Biochemist: A histidine that relays phosphoryl groups is the hallmark of Hpt domains. Our target is an Hpt domain-containing protein from Spirochaetia, and the design is an 81-residue minibinder.

The target sequence is: MVPRALPSSSSMKVEISKDLEDLIPGYLDGIRKTVNDYKDFLSRDDWENLRVHGHRMKGSGGGYGFHFLTEKGKQIEDAAKEKDGDSIKAAITELDEYLGTLEIEFVDSEDW

The starting binder is: MTLLEKIKKIRKEVEEATEDEGEEIADEFLEIVPNNKPAKILLRNMNKEGIDVEDAVFKPIYKSKPKTVKILDEFIKKLEQ

Folding the sequences together gives this model.
């Protein structure tokens, strides 16, 4: 299985709606906590909490525009249903790297 | 469905929800947000009132139900103007 390639090199640049700007610090703090919680859930084989929090990350990632979070949330949710701890561990590693290199550009929201 | 129709559906679902339904309702709302400036404003207003939509599974929308319904009703009124 080829690992999912991250966007390039030393930073992960993400464009986020300026309408959401004041929510982003709190949202990302919650995401960082969630990623640490995944480690604890996995260490205890807590598949249900892995599924639930993975689903939540998938949904909120889409809502806020962090598509990588959507992809990893879905990966964790699906892996939890199959009790695939290796897939979850890989996702956690990628999430840690993503969050550590994330750079956000706030852009105007268009169309409604 | 129009934004107004989607928000009315969500408002009814929040009012009628059991604990097990919060996750699906949060999903519906969060799917609207990326392509809809009024929905982004609504998300922001919910967060300002302490309603954490992304916590729907652990702190379901229905724990905040009266406040959520009020916010949705006010938003619907603005859309109907």
């Amino acid at each position: 299985m080829v690992p999912r390639a991250l966007p390039s090199s030393s930073s992960m640049k993400v464009e986020i709606s300026k309408d959401l700007e004041d929510l982003i610090p709190g949202y990302l703090d919650g995401i960082r906590k969630t990623v640490n919680d995944y480690k604890d859930f996995l260490s205890r084989d807590d598949w249900e909490n892995l599924r639930v929090h993975g689903h939540r990350m998938k949904g909120s990632g889409g809502g806020y525009g962090f598509h990588f979070l959507t992809e990893k949330g879905k990966q964790i949710e699906d892996a939890a249903k199959e009790k695939d701890g290796d897939s979850i561990k890989a996702a956690i590693t990628e999430l840690d790297e993503y969050l550590g290199t994330l750079e956000i550009e706030f852009v105007d929201s268009e169309d409604w | 469905m129009t934004l107004l129709e989607k928000i009315k559906k969500i408002r009814k679902e929040v009012e009628e929800a059991t604990e097990d339904e919060g996750e699906e309702i949060a999903d519906e709302f969060l799917e609207i947000v990326p392509n809809n400036k009024p929905a982004k404003i609504l998300l922001r207003n919910m967060n300002k009132e302490g309603i954490d939509v992304e916590d729907a599974v652990f702190k379901p929308i229905y724990k905040s139900k009266p406040k959520t319904v009020k916010i949705l009703d006010e938003f619907i009124k603005k859309l109907e103007q």

Each step mutates the parent, meaning the best design so far. What does E23→P do in binder helix 2?

Structural biologist: Every structure and outcome we discuss is computed, not measured. E23→P is predicted to impair binding, so the start remains the parent. Neither version has a reliable placement on the target, so contacts cannot explain it, though proline may disturb the helix.

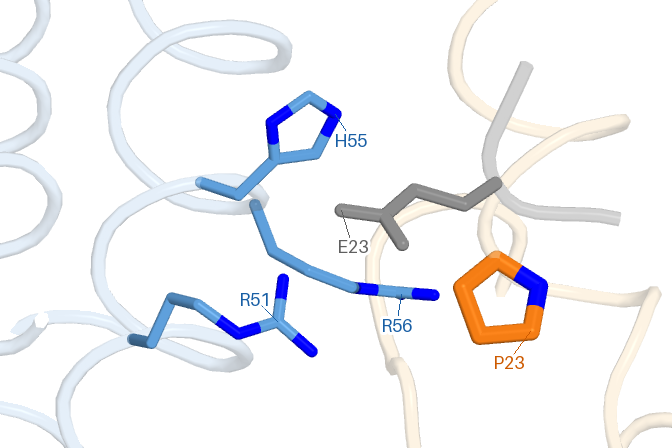
E23→P near target R51, H55 and R56, with the old side chain gray, the new one orange and target residues blue. These views use one predicted model apiece and draw its polar contacts as dashes; the discussion ignores those that don't recur across predictions.

Biochemist: And D27→N, in the same helix?

Structural biologist: Predicted affinity decreases, and D27 stays. The mutation removes a negative charge while keeping the size, but again there is no dependable complex to interpret.

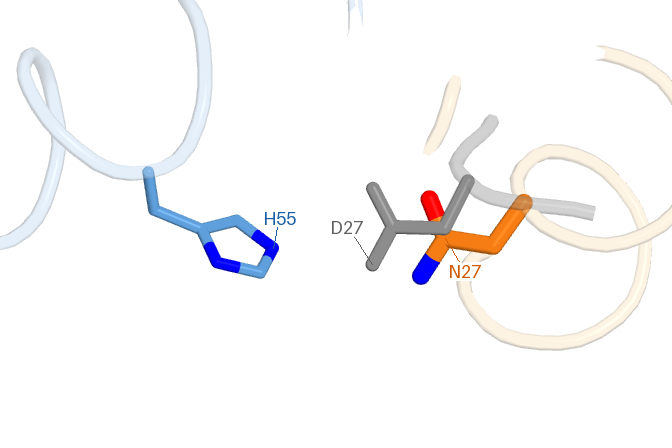
D27→N beside target H55.

Biochemist: What about R44→K in helix 3?

Structural biologist: Predicted binding is about the same, so the parent stands. The lysine forms a salt bridge with target D22, but the parent's uncertain placement leaves no arginine contacts to compare.

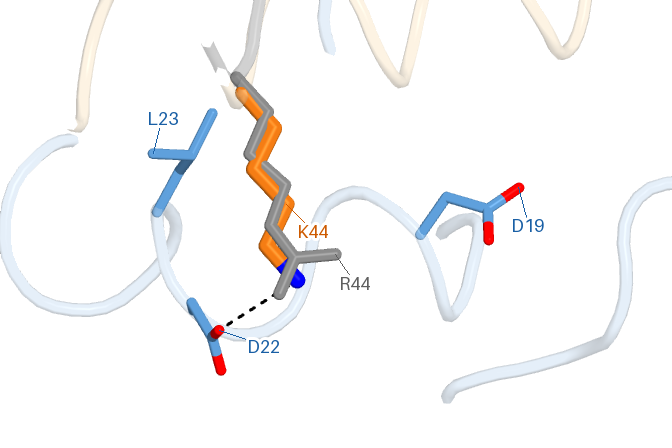
R44→K with target D19, D22 and L23.

Biochemist: How does L30→F in helix 2 fare?

Structural biologist: It is predicted to improve binding and becomes the parent. Where the leucine version had no settled position, phenylalanine lies against target G59, S60, G63 and Y64. Glycines leave a helix surface shallow and exposed, which probably suits a broad, flat ring.

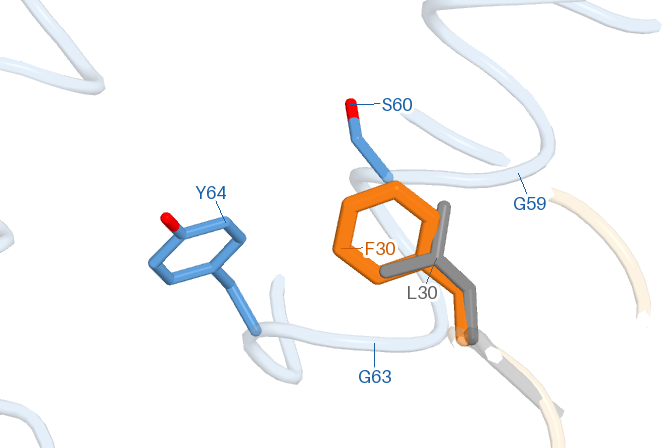
L30→F with target G59, S60, G63 and Y64.

Biochemist: What happens with D52→R, in a binder loop?

Structural biologist: Predicted affinity increases, and R52 is carried forward. Aspartate made no lasting contact, whereas arginine grazes target G26, Y27 and G30. Binder E54 trades its hydrogen bond to target S60 for one to Y64 and rests against that tyrosine. Target R56 loses a salt bridge with binder D55 and contact with binder F58. The benefit may come from this rearrangement as much as from the arginine's own light contacts.

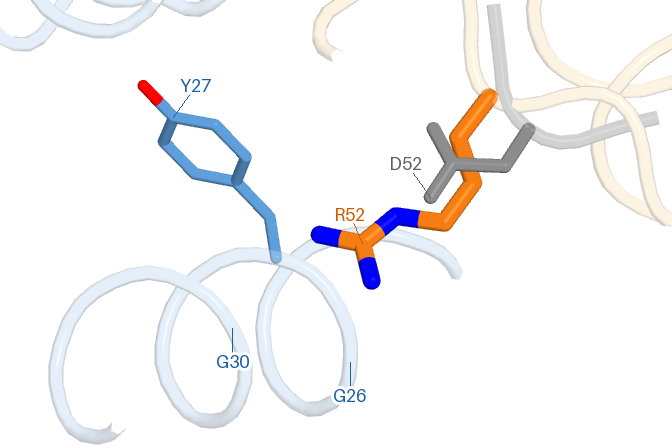
D52→R with target G26, Y27 and G30.

Biochemist: And R44→K on this parent?

Structural biologist: Predicted affinity is essentially unchanged, so R44 stays. Both residues form a salt bridge with target D22 and lean on L23, and lysine adds a hydrogen bond to the target's D19 backbone. Either long, positive side chain seems adequate beside these acidic residues.

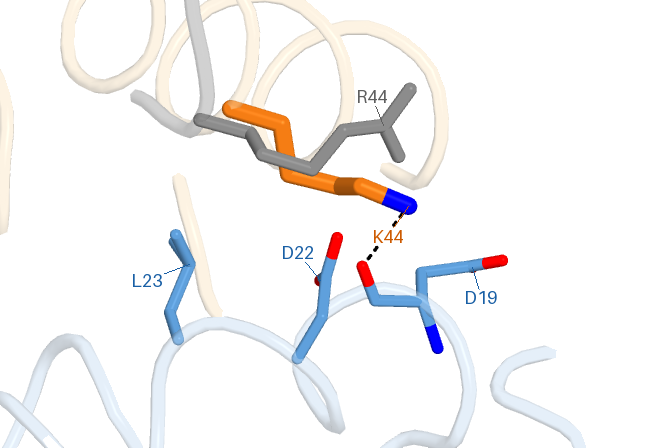
R44→K beside target D19, D22 and L23.

Biochemist: What does V57→Y do in helix 4?

Structural biologist: It gives a better predicted binder, the new parent. Valine had no consistent partner, but tyrosine reaches target H55, the hallmark histidine, along with R56 and G59. Binder E54 gains contact with target R56, and binder F58 with target V52 and H53, while binder K59 no longer sits near the like-charged target R56. The larger ring plausibly fills space that valine could not span.

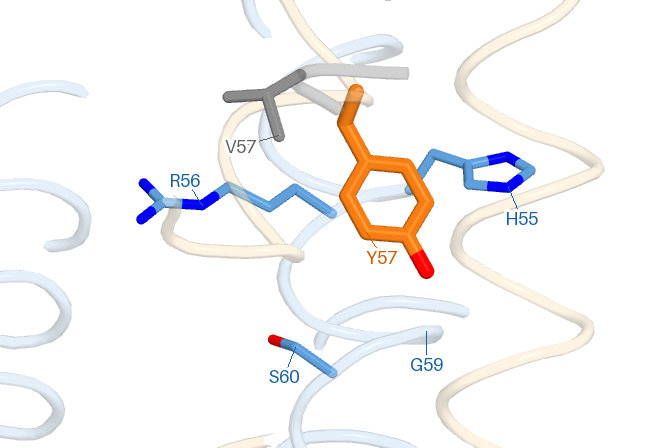
V57→Y with target H55, R56, G59 and S60, the old binder overlaid on the new pose.

Biochemist: And F29→L in helix 2?

Structural biologist: This design is predicted to bind better, and L29 is kept. Neither residue steadily touches the target, and binder P34 loses its contact with target G63. The contacts do not explain the gain.

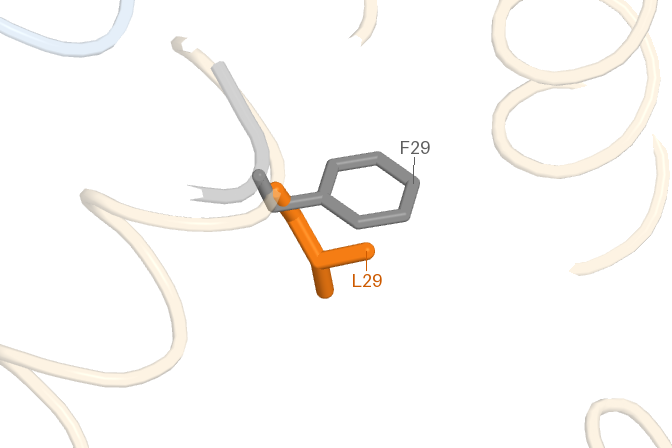
F29→L, with no target residue close enough to draw.

Biochemist: What comes of F30→H?

Structural biologist: Predicted affinity decreases, so F30 remains. Histidine still meets target G59, S60 and G63 but loses Y64. Contacts appear elsewhere, between binder V33 and target L20, binder P34 and target G63, and binder R44 and target D19, yet they apparently cannot compensate. This patch seems to prefer the larger, less polar ring.

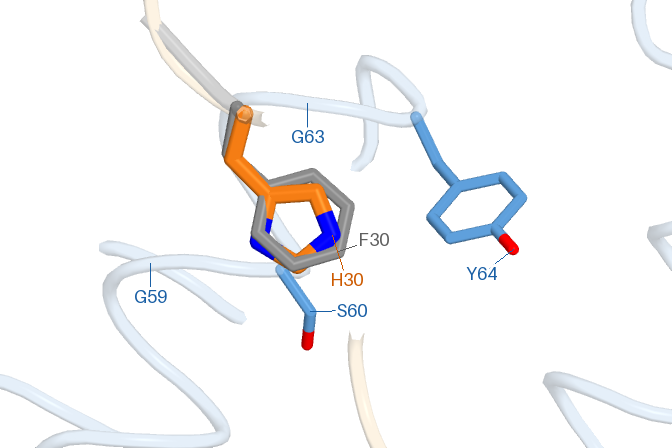
F30→H with target G59, S60, G63 and Y64.

Biochemist: How about E54→R in helix 4?

Structural biologist: It is predicted to bind far worse and is dropped. Glutamate lies against target R56 and Y64, with a backbone hydrogen bond involving R56 and a hydrogen bond to Y64. With arginine, the binder cannot be placed reliably. Losing an acceptor for the tyrosine and putting positive charge near target R56 could both contribute.

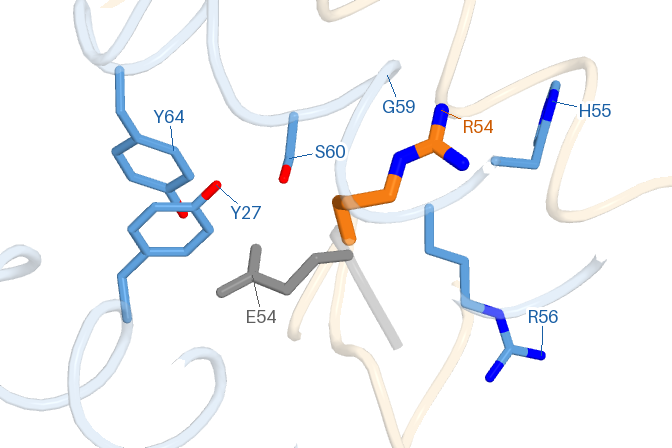
E54→R with target Y27, H55, R56, G59, S60 and Y64.

Biochemist: Back in the loop, what does R52→P do?

Structural biologist: That is a poorer predicted binder, and R52 stays. In this parent, arginine hydrogen-bonds to the backbone of target G26, despite lying near the positive target R56. Proline makes no steady contact, although binder P34 regains target G63. The lost hydrogen bond is a likely cost.

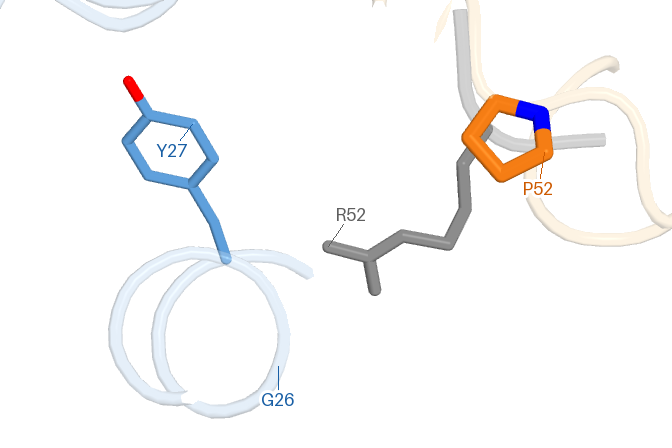
R52→P with target G26 and Y27.

Biochemist: And K37→R in helix 3?

Structural biologist: Predicted binding hardly moves, so the parent keeps K37. Lysine touches target D19, while arginine adds a salt bridge to it and reaches target S109 and W112. Extra contacts need not raise predicted affinity.

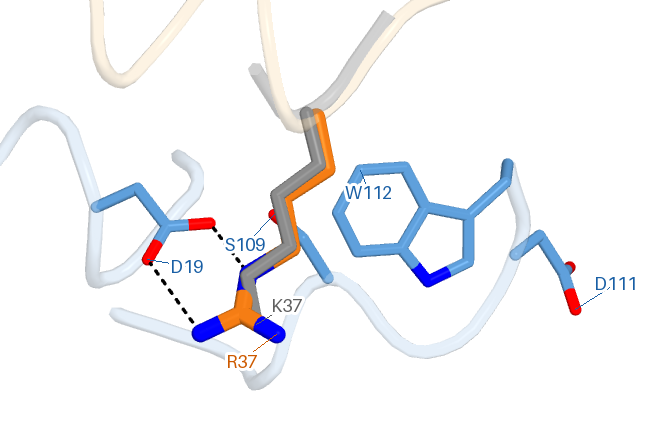
K37→R with target D19, S109, D111 and W112.

Biochemist: What about D27→I in helix 2?

Structural biologist: Predicted affinity decreases sharply, and D27 is retained. Aspartate now sits against target H55 and hydrogen-bonds to it, whereas the isoleucine version has no trustworthy placement. An isoleucine side chain cannot make that bond. Since asparagine also fared worse, albeit in the starting design, the carboxylate itself may matter.

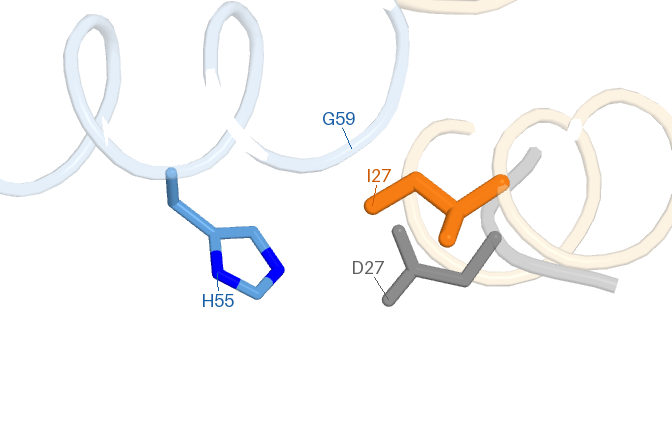
D27→I with target H55 and G59.

Biochemist: How does R52→E turn out?

Structural biologist: It is predicted to impair binding, leaving the parent unchanged. Glutamate removes the like-charge pairing with target R56, but finds no lasting partner and gives up the hydrogen bond to target G26. Binder E54 also loses its packing against target Y64. Aspartate, proline and glutamate all lack arginine's long hydrogen-bond donor, which may be why they trail it.

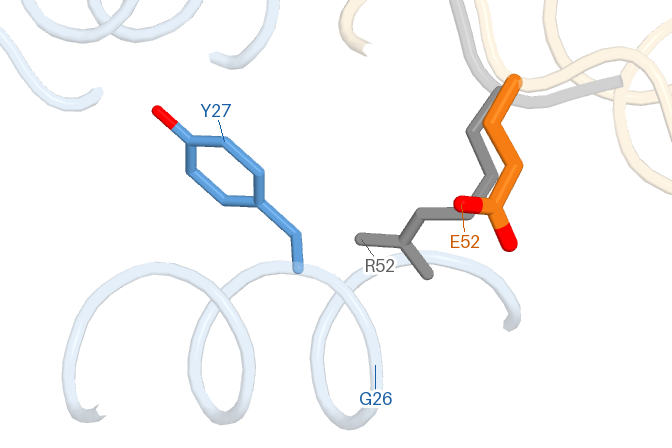
R52→E with target G26 and Y27.

Biochemist: What does L43→A do in helix 3?

Structural biologist: The result is a much poorer predicted binder, so L43 stays. Leucine nestles against target L23 and Y64, and with alanine the docking becomes uncertain. A methyl group is probably too small to cover this hydrophobic patch.

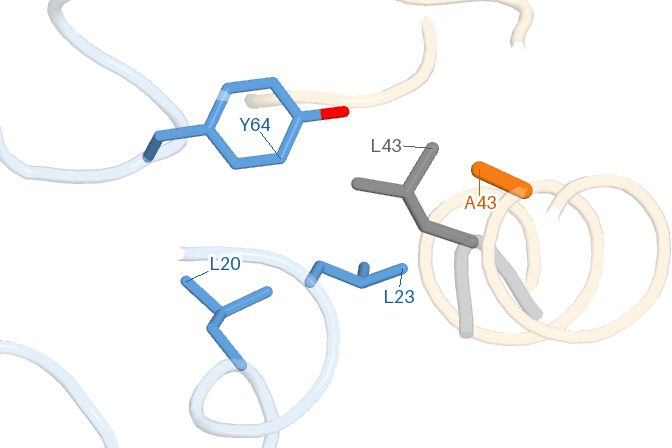
L43→A with target L20, L23 and Y64.

Biochemist: And E54→H?

Structural biologist: It is predicted to bind worse, and E54 remains. Histidine keeps the contact and hydrogen bond with target Y64 and adds Y27, but loses glutamate's interactions with target R56. Binder R44 leaves target L23 and binder Y57 leaves target H55, although binder V33 gains target L20 and binder R52 is no longer near target R56. Keeping the bond to the tyrosine may explain why histidine costs less than arginine.

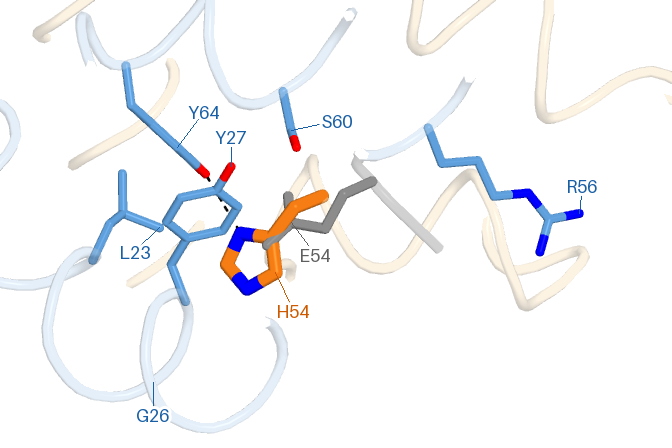
E54→H with target L23, G26, Y27, R56, S60 and Y64.

Biochemist: What happens with P38→Y in helix 3?

Structural biologist: Predicted affinity decreases, so P38 is kept. Neither residue has a steady target contact here, and binder P34 gains target G63. These contacts offer no clear reason for the drop.

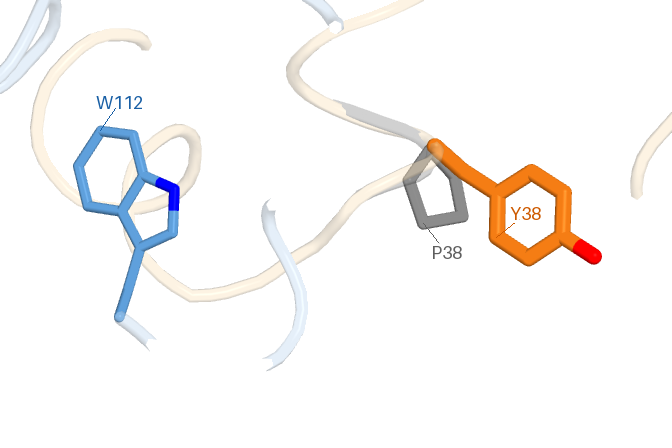
P38→Y near target W112.

Biochemist: How about V33→L in helix 2?

Structural biologist: It is predicted to impair binding severely and is discarded. Valine only brushes target L20 and G63, while leucine makes fuller contact with G63. The extra bulk might hinder a close fit, but the contacts alone do not account for so large a loss.

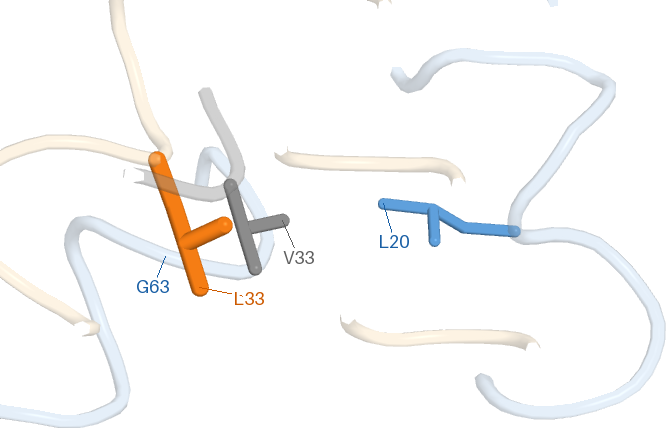
V33→L with target L20 and G63.

Biochemist: And its neighbor, P34→A?

Structural biologist: Predicted affinity increases, and this becomes the parent. Proline skimmed target G62 and G63, whereas alanine settles against G62. Binder V33 now rests on target G63, binder K40 hydrogen-bonds to that glycine's backbone, and binder L43 reaches target L20. Contacts are lost between binder F30 and target G63, binder K37 and target D19, and binder K40 and target S17. A small, helix-friendly residue may let the binder seat better on the glycine-rich surface.

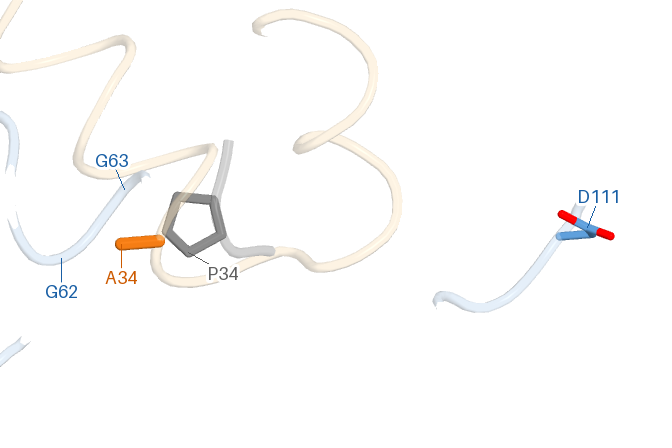
P34→A with target G62, G63 and D111.

Biochemist: Which design comes out best overall?

Structural biologist: The one carrying L30→F, D52→R, V57→Y, F29→L and P34→A. It is predicted to bind far better than the start, with a confidently modelled interface.

Its sequence is: MTLLEKIKKIRKEVEEATEDEGEEIADELFEIVANNKPAKILLRNMNKEGIRVEDAYFKPIYKSKPKTVKILDEFIKKLEQ

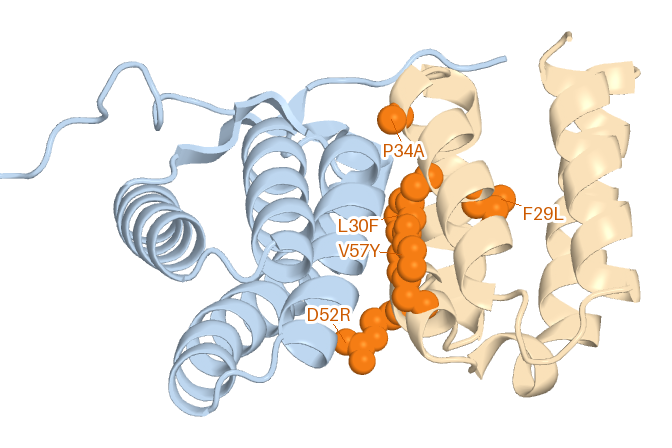
The whole final complex, with the target pale blue, the binder pale orange and side chains that differ from the start as orange spheres.

Biochemist: What does this target want from a binder?

Structural biologist: The predictions favor a close fit over the target's glycine-rich stretch from G59 to Y64. The binder supplies a nonpolar aromatic ring at F30, compact side chains at V33 and A34, and a hydrogen bond from K40 to the target backbone. Alongside, they favor a substantial hydrophobic residue at binder L43, which ends up against target L20 and Y64.

Around target H55, binder E23 and D27 provide acidic hydrogen-bond partners and Y57 an aromatic ring, while binder F58 covers target V52, H53 and R56. Glutamate is preferred at binder position 54, bonding to target Y64. Arginine is preferred at binder position 52 and leucine at 29, though neither is a steady contact in the final complex. Binder position 44 accepts arginine or lysine. Binder I41 and N47 meet target D19 and L23 respectively, and binder P38 and L79 meet target W112, but the worth of those contacts is not isolated.

In the binder, the predictions argue most strongly against isoleucine at 27, leucine at 33, alanine at 43 and arginine at 54. They also disfavor proline at 23 or 52, an acid at 52, histidine at 30 or 54, and tyrosine at 38.